Fitting a minibinder to an acidic, tyrosine-studded surface

How can a small protein grip a surface covered in carboxylates? Acidic side chains are comfortable in water, and a partner that covers them must replace the hydrogen bonds it takes away. That is the problem posed by this core-binding (CB) domain-containing protein from an unclassified Methanosarcina, where aspartates and glutamates surround a patch of tyrosines and aliphatic residues. All structures here are predicted, and every effect on binding is judged from those models, with nothing measured.

The target: MKTIKEVLLEFLEEQKRDRSPRTYNDYENLVSLFEEYLDNCAFDDLYEEDQELYKEKHKNEQKEYCQIFDLAYIVPLDIEYFLGDYLINDFGGSATFVETSRQFFRKFLPWAYEIDYIDPEHYVELVEVVGGITK

The starting binder, a 91-residue minibinder: DPLRRRDFPDDIAYLRDALRRLRTYFRALFFDGNAGSALEVLRRIDDPEDRKLFRRFYRRLYVRAYRGEGDLEDDVAEFFRYFRARLRAAA

Co-folded model of the target and the binder:
Amino acid sequence: MKTIKEVLLEFLEEQKRDRSPRTYNDYENLVSLFEEYLDNCAFDDLYEEDQELYKEKHKNEQKEYCQIFDLAYIVPLDIEYFLGDYLINDFGGSATFVETSRQFFRKFLPWAYEIDYIDPEHYVELVEVVGGITK
Amino acid sequence: DPLRRRDFPDDIAYLRDALRRLRTYFRALFFDGNAGSALEVLRRIDDPEDRKLFRRFYRRLYVRAYRGEGDLEDDVAEFFRYFRARLRAAA
């Protein structure tokens, strides 16, 4: 099982070849922000047994949400709220940065689906909140 | 009008339809046309504690459905009971 953090890092490494230095830097920044958002906000919303797992890993191994859970633990509202509220209101990102972040997910999600990190039904739900597939 | 889990091929299909009905109910109450997503529903909930509970229920339902664990029908029924009353009161 690959964690959210491991999968996002794998994708960033592949993007390094294809993107301008500025776009890649923006990708690194938005991934860091998205992980921070999940690490700070998602724990309290889990069922008890997953909360127990988080508490154990966090206390004993110093791991955060994105280092514990796989992509099944990213729900559509996480991406929708991140793009539509968190980046705008909490981070204060420019409209350009928000659009770059949306295009990032439009590339990331098909990539993750093609290599079986996301099942088909989950993929469809996630793609809807980013406005469909690019290209 | 309660949804029956047995009428759907899997938990995600069931959850998808349950959330669509909630958004349709929300749209009918507000005549907004913009309540087509969970974020739009969330934005129309005024009480911060209710917004937190909405996010909590939403995540729990999706994660449970993806893992195929527990009784999703009971969780969906609780979600509908709580937010149907809240959405009606907000209208």

The binder lays its third helix across target Tyr47, Tyr73, Val75 and Leu77. Its first helix faces target Glu121, Glu125 and Glu128, and its second meets Glu80 and Tyr81. Each trial places substitutions in the template, meaning the best design so far, and is compared with it.

What happens to affinity when p.Arg59Gln/p.Tyr62Thr is introduced into the binder? Result: predicted affinity falls sharply. In the template's third helix, Arg59 forms salt bridges with target Asp45 and Asp78 and a hydrogen bond with Tyr65, while Tyr62 covers target Val75 and Pro76 and bonds to Glu125. The variant cannot be placed reliably. A charge and a ring disappear together, so their shares of the loss are unknown.

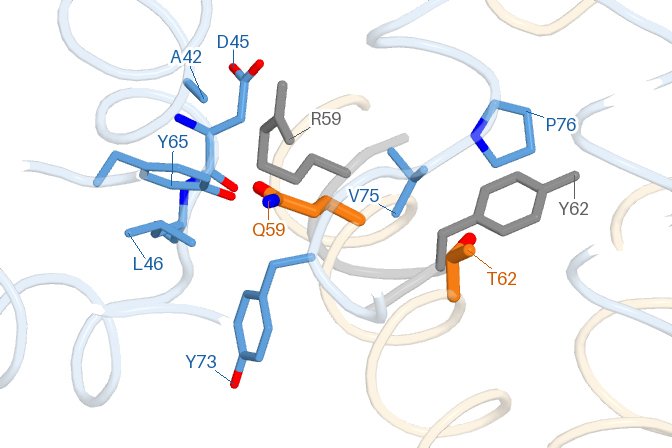
Substitutions p.Arg59Gln/p.Tyr62Thr near target Asp45, Tyr65, Val75 and Pro76, with old side chains gray, new ones orange and target residues blue. Throughout, dashed lines are the polar contacts of just the one model drawn; the description keeps to bonds found in a majority of the models.

Is the p.Arg59Met variant a stronger binder than the template, or a weaker one? Result: a much weaker one, as modelled. Again no dependable complex emerges. Methionine is long and flexible but cannot pair with the target's aspartates, suggesting that filling the space is insufficient.

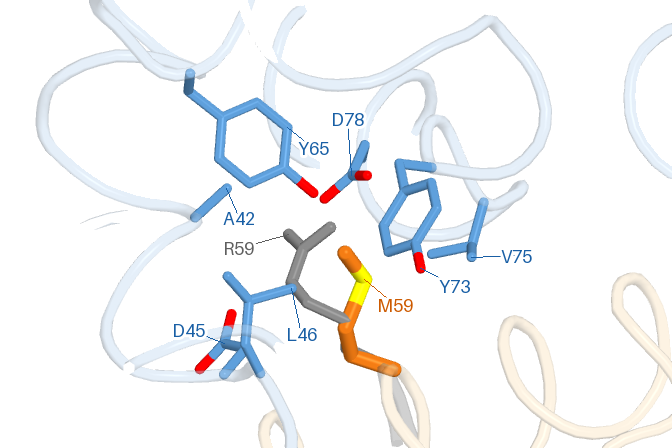
Substitution p.Arg59Met near target Asp45, Tyr65 and Asp78.

How would you characterise the impact of p.Arg59Lys on the bound state? Result: it is predicted to be stabilised. Lysine gives up the salt bridge to target Asp45 but keeps the bridge to Asp78 and the bond to Tyr65, and adds a bond to the Tyr73 backbone. Binder Tyr66 also gains contact with target Val75. The compact ammonium group may suit this niche better than arginine's broad guanidinium. This variant becomes the template.

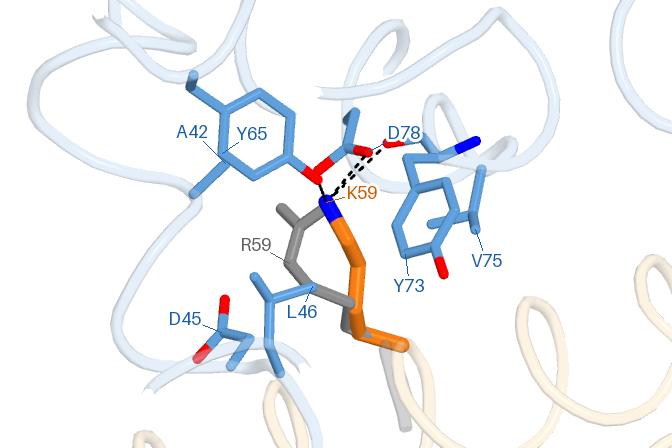
Substitution p.Arg59Lys near target Asp45, Tyr65, Tyr73 and Asp78.

What does p.Ile12Arg/p.Arg67Lys do to affinity? Result: predicted affinity holds about steady. In the first helix, position 12 trades contact with target Glu121 and Glu125 for a salt bridge to Asp119. In the third, Lys67 stays against target Tyr73 and also reaches Ala72. Binder Tyr62, however, loses hold of target Glu125. Gains and losses may cancel, and the template stays.

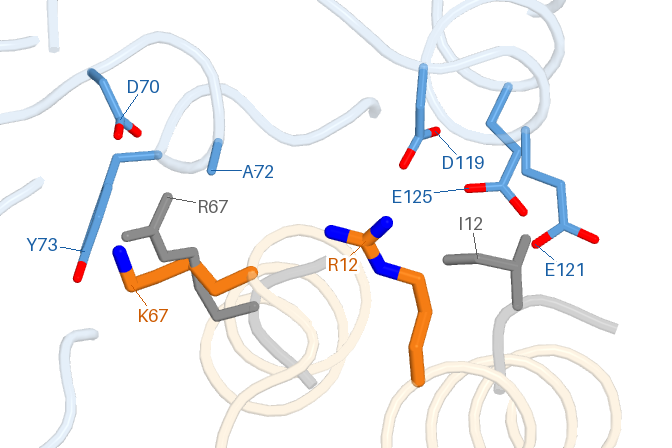
Substitutions p.Ile12Arg/p.Arg67Lys near target Ala72, Tyr73, Asp119 and Glu121.

Should p.Leu39Arg make a stronger binder or a weaker one? Result: a far weaker one, by prediction. Leu39, in the second helix, rests against target Glu80, Tyr81 and Gly84, and with arginine there the binder finds no convincing position. Despite the nearby acid, this spot seems to call for a snug hydrophobic group.

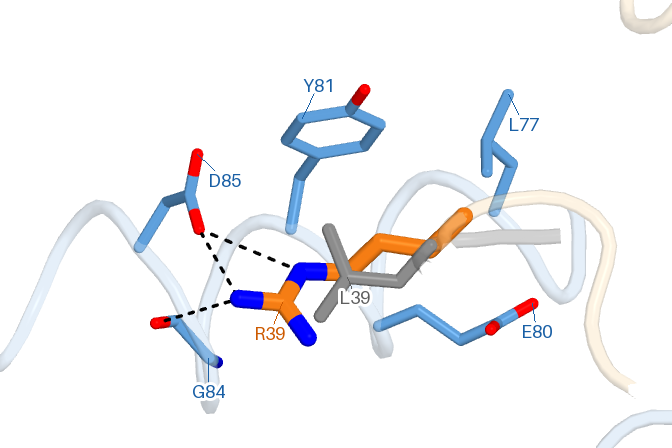
Substitution p.Leu39Arg near target Glu80, Tyr81 and Gly84.

How does p.Arg67Asp affect the bound state? Result: it is strongly destabilised in the prediction. Arg67 lies against target Tyr73, whereas the aspartate variant has no trustworthy placement. A short, negative side chain probably loses that contact and may be repelled by target Asp70.

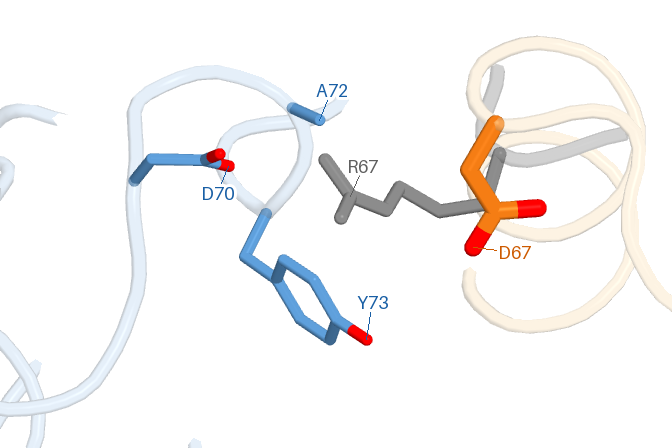
Substitution p.Arg67Asp near target Asp70, Ala72 and Tyr73.

What happens to affinity with p.Arg56Met/p.Arg67Tyr? Result: computed affinity falls. Met56 loses arginine's hydrogen bond to the target Asp44 backbone and lies against Asp45 and Tyr47. Tyr67 keeps contact with target Tyr73, adds Ala72 and bonds to Asp70. Meanwhile, binder Lys59 and Arg60 lose their bonds to the backbone of target Tyr73 and Leu46. The new contacts apparently do not repay those losses and the removal of positive charge.

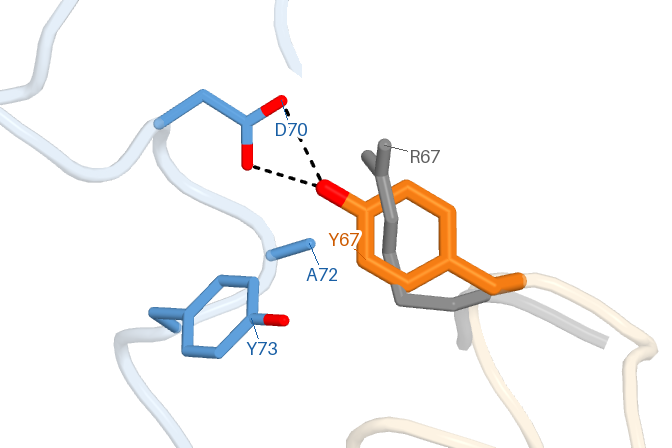
Substitution p.Arg67Tyr near target Asp70, Ala72 and Tyr73.

Which better describes the p.Asp75Phe variant, stronger or weaker? Result: a weaker predicted binder. Binder Asp75, in the fourth helix, hydrogen-bonds to target Tyr47. Phenylalanine cannot make that bond and finds no lasting contact in its place. The backbone bonds made by binder Lys59 and Arg60 vanish here too.

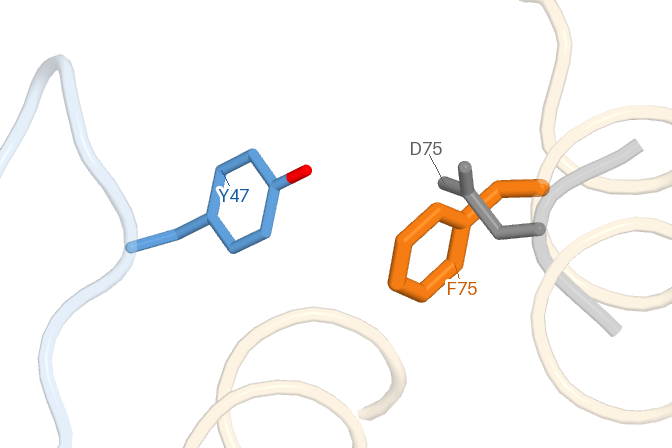
Substitution p.Asp75Phe near target Tyr47.

What is the impact of p.Lys59Arg/p.Asp75Glu on the bound state? Result: the modelled complex is greatly destabilised. Arg59 retains lysine's hydrogen bonds and its salt bridge to target Asp78, and Glu75 still bonds to target Tyr47. Further away, binder Ile12 leaves target Glu121, and binder Arg16 leaves Glu128. The direction agrees with the earlier preference for lysine, but the local contacts do not explain the size.

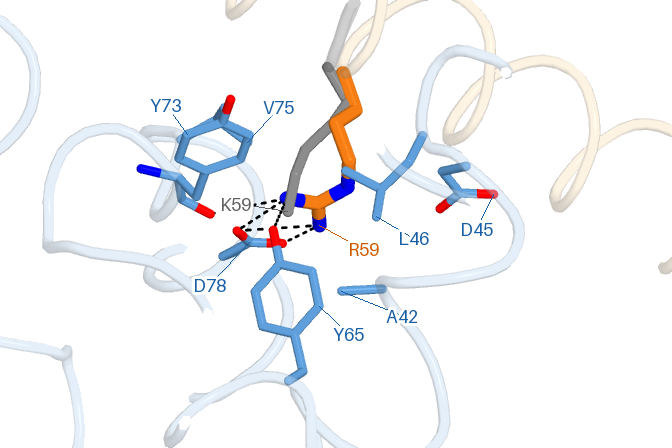
Substitution p.Lys59Arg near target Asp45, Tyr65 and Asp78.

What happens to affinity when p.Lys59Tyr is introduced? Result: predicted affinity drops steeply. Tyrosine occupies the niche and preserves the bonds to target Tyr65 and the Tyr73 backbone, but cannot form the salt bridge to Asp78. Together with the methionine trial, this points to positive charge as the missing ingredient.

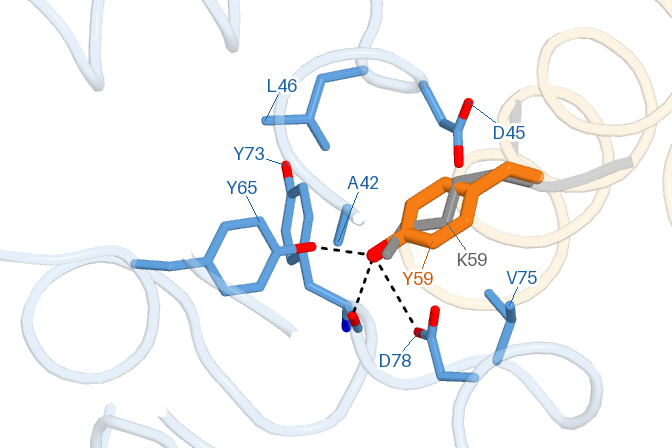
Substitution p.Lys59Tyr near target Tyr65, Tyr73 and Asp78.

Is p.Arg67Ser stronger or weaker than the template? Result: much weaker, according to the model. No reliable arrangement is found. Serine is probably too short to replace arginine against target Tyr73, and because it is neutral, repulsion alone cannot explain the failures at this position.

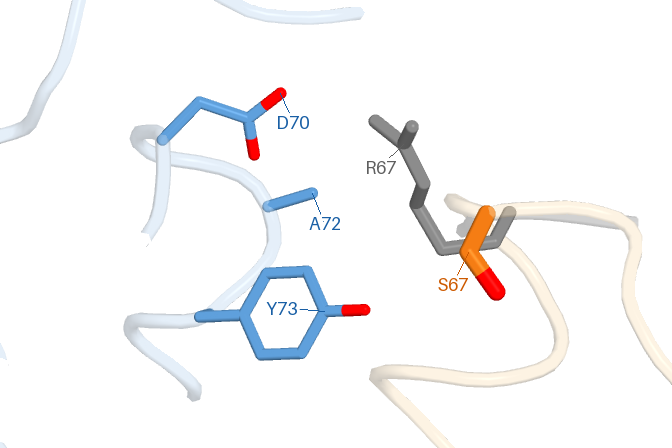
Substitution p.Arg67Ser near target Asp70, Ala72 and Tyr73.

How does the bound state respond to p.Arg55Met? Result: it is predicted to be destabilised. Arg55, in the third helix, only grazes target Asp45 and Leu77. Methionine sits against both more fully, yet binder Lys59 and Arg60 again lose their backbone bonds. Even a loosely engaged cation may be useful beside so acidic a surface.

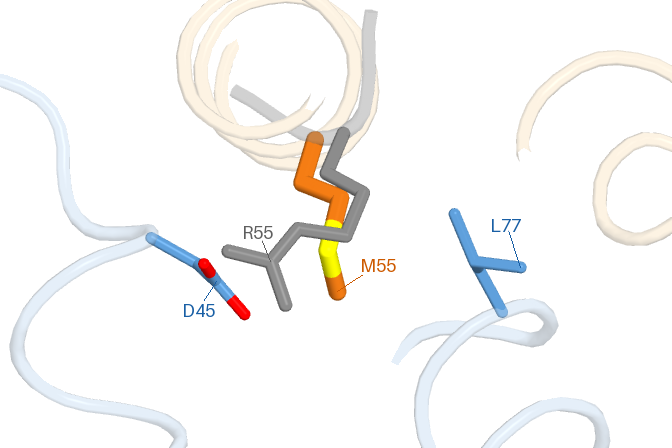
Substitution p.Arg55Met near target Asp45 and Leu77.

What becomes of affinity with p.Arg56Glu/p.Arg67Ser? Result: computed affinity falls. Glu56 loses the bond to the target Asp44 backbone and sets a negative charge beside Asp45, while Ser67 leaves target Tyr73 and just brushes Ala72. Binder Arg43 gains a salt bridge to target Asp85, but the contacts do not clearly explain why the pair fares less badly than serine alone.

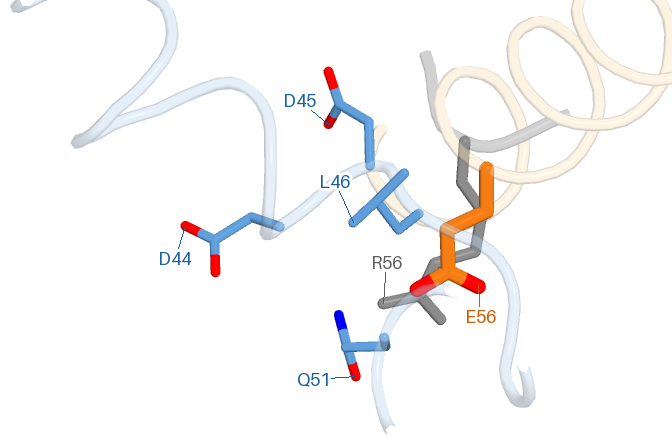
Substitution p.Arg56Glu near target Asp44, Asp45 and Leu46.

Does p.Ile12Arg/p.Arg60Asn give a stronger binder or a weaker one? Result: a far stronger one, as predicted. Arg12 again pairs with target Asp119, and binder Arg16 gains a bridge to Glu121 while losing one to Glu128. In the third helix, Asn60 gives up arginine's bridge to target Glu48 and bond to the Leu46 backbone. It bonds instead to the backbone of Asp45 and Tyr47, still nestling against Leu46 and Tyr47. A short amide, able both to donate and to accept hydrogen bonds, plausibly suits this stretch of backbone. Neither substitution is tested alone, so the credit belongs to the pair, which joins Lys59 in the new template.

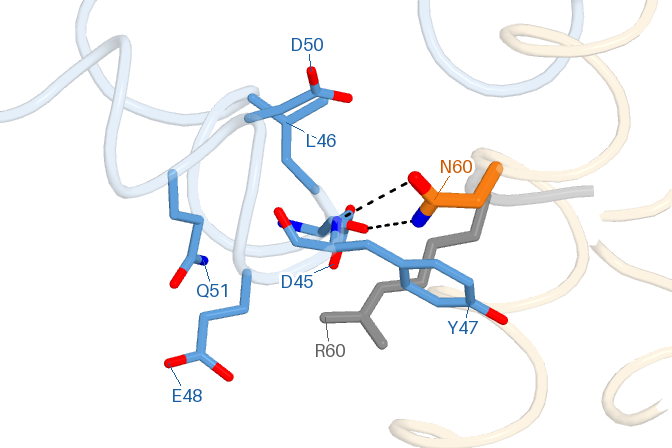
Substitution p.Arg60Asn near target Asp45, Leu46, Tyr47 and Glu48.

How would you characterise the impact of p.Glu40Arg? Result: the predicted bound state is severely destabilised. Neither side chain at this second-helix position keeps contact with the target. Binder Arg27 loses its bridge to target Glu128, and the binder Ala38 backbone its bond to Glu80. The effect seems indirect, and shows that extra positive charge is no guarantee of improvement.

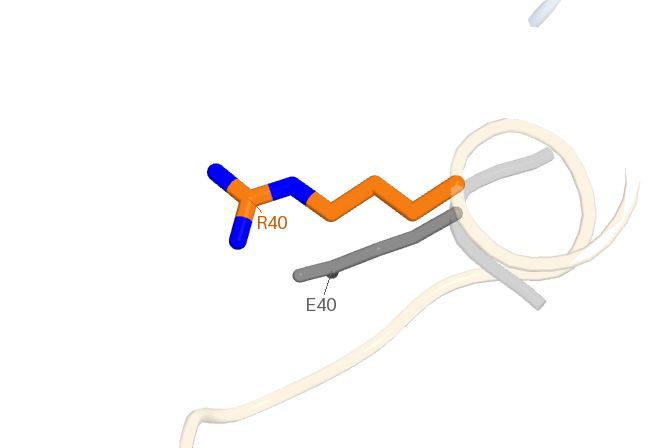
Substitution p.Glu40Arg, with no target residue close enough to be drawn.

What happens to affinity with p.Asp75Val? Result: modelled affinity falls. Binder Asp75 now only skims target Tyr47, and valine makes no sustained contact. The backbone of binder Ala38 and Leu39 also lets go of target Glu80. As with phenylalanine, a hydrophobic group appears to offer nothing here.

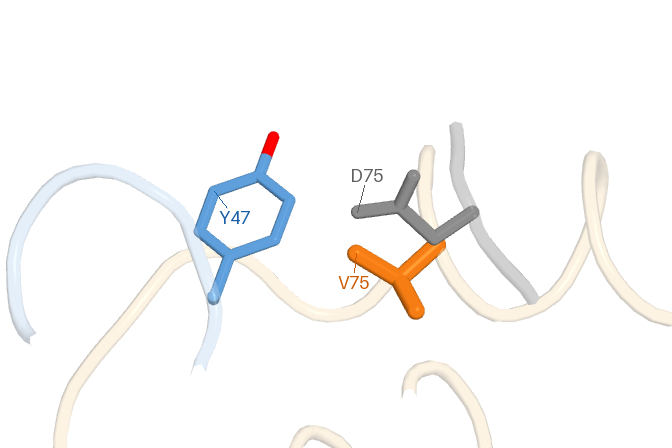
Substitution p.Asp75Val near target Tyr47.

Is the p.Glu69Lys variant the stronger binder or the weaker? Result: the weaker, by prediction. This binder loop position stays clear of the target with either residue. Salt bridges from binder Arg16 to target Glu125 and from binder Arg64 to target Asp50 disappear, though no direct contact explains why.

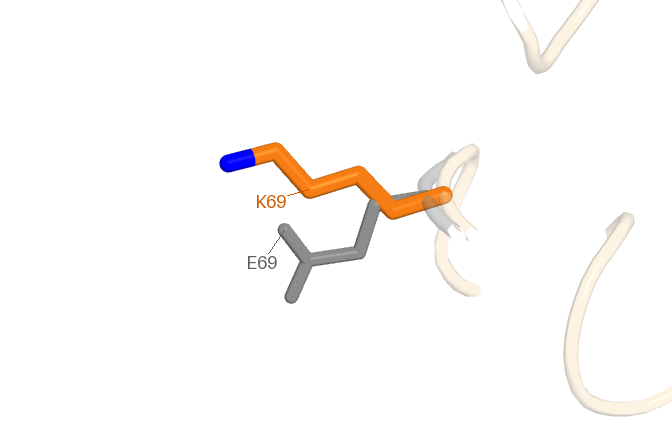
Substitution p.Glu69Lys, with no target residue close enough to be drawn.

What does p.Ala13Glu/p.Glu69Lys do to the bound state? Result: it is destabilised in the model. Neither position engages the target before or after, and binder Leu42 loses contact with target Tyr81. Adding glutamate to the first helix does not rescue the loop substitution, and the cause remains unclear.

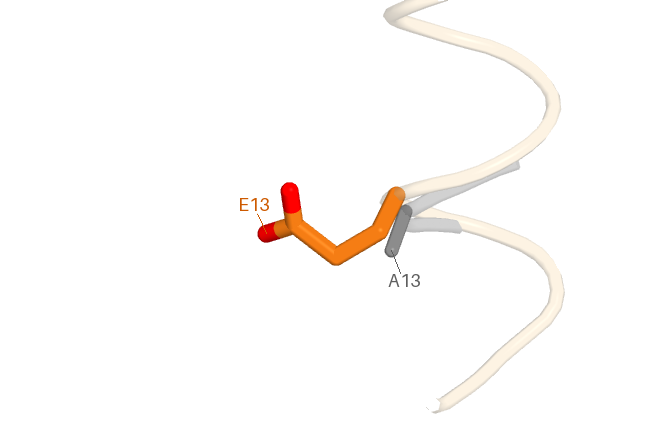
Substitution p.Ala13Glu, with no target residue close enough to be drawn.

What happens to affinity when p.Leu72Lys is introduced? Result: predicted affinity falls sharply. Binder Leu72, in a loop, leans on target Tyr47, and lysine does not maintain that contact. Binder Arg16, Arg23 and Arg64 also lose salt bridges to target Glu125, Glu128 and Glu49, respectively. Leucine probably provides a hydrophobic support that a water-seeking lysine cannot.

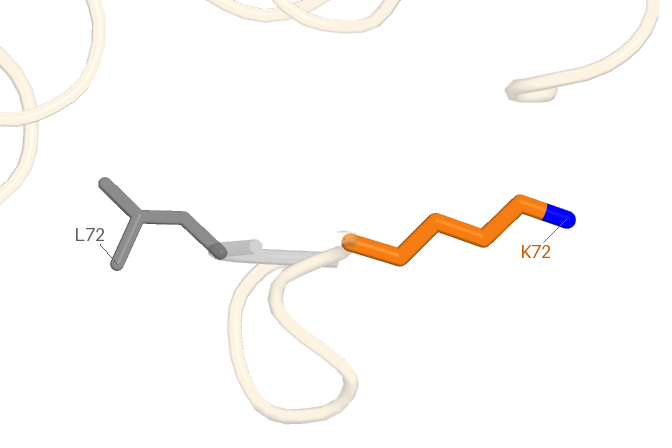
Substitution p.Leu72Lys, with the old binder laid onto the new pose and no target residue close enough to be drawn.

The best design overall carries p.Ile12Arg/p.Arg59Lys/p.Arg60Asn. Its interface is modelled with confidence, and its predicted binding is far better than that of the start.

Its sequence: DPLRRRDFPDDRAYLRDALRRLRTYFRALFFDGNAGSALEVLRRIDDPEDRKLFRRFYKNLYVRAYRGEGDLEDDVAEFFRYFRARLRAAA

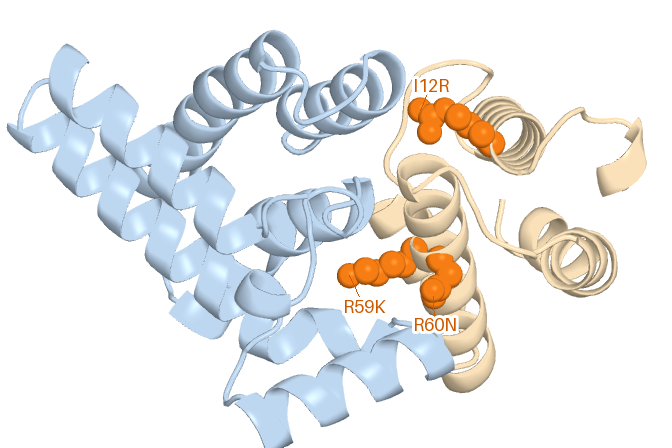
The whole final complex, with the target pale blue, the binder pale orange and the side chains that differ from the start as orange spheres.

What, then, does this target want? The predictions favor positive charge placed where it has a partner. At binder position 59 that means lysine, between target Asp45, Tyr65 and Asp78. They favor Asn60 against the backbone of target Asp45 and Tyr47, together with Arg12 facing Asp119. Binder Arg16, Arg23, Arg27 and Arg64 meet further target acids, though they are not varied here. Arginine is best retained at binder position 55, and probably at 56, while 67 appears to need a long cation against target Tyr73.

Between the charges, the models favor hydrophobic contact: binder Leu39 against target Tyr81, and binder Leu72 against target Tyr47. Binder Tyr58, Tyr62 and Tyr66 cover the target's Val75, Pro76 and Leu77 patch, although none is tested alone. The predictions argue against neutral residues at binder position 59, short ones at 67, hydrophobic ones at 75, cations in place of those leucines, and reversing the charge of binder Glu40 or Glu69 merely because the target is acidic.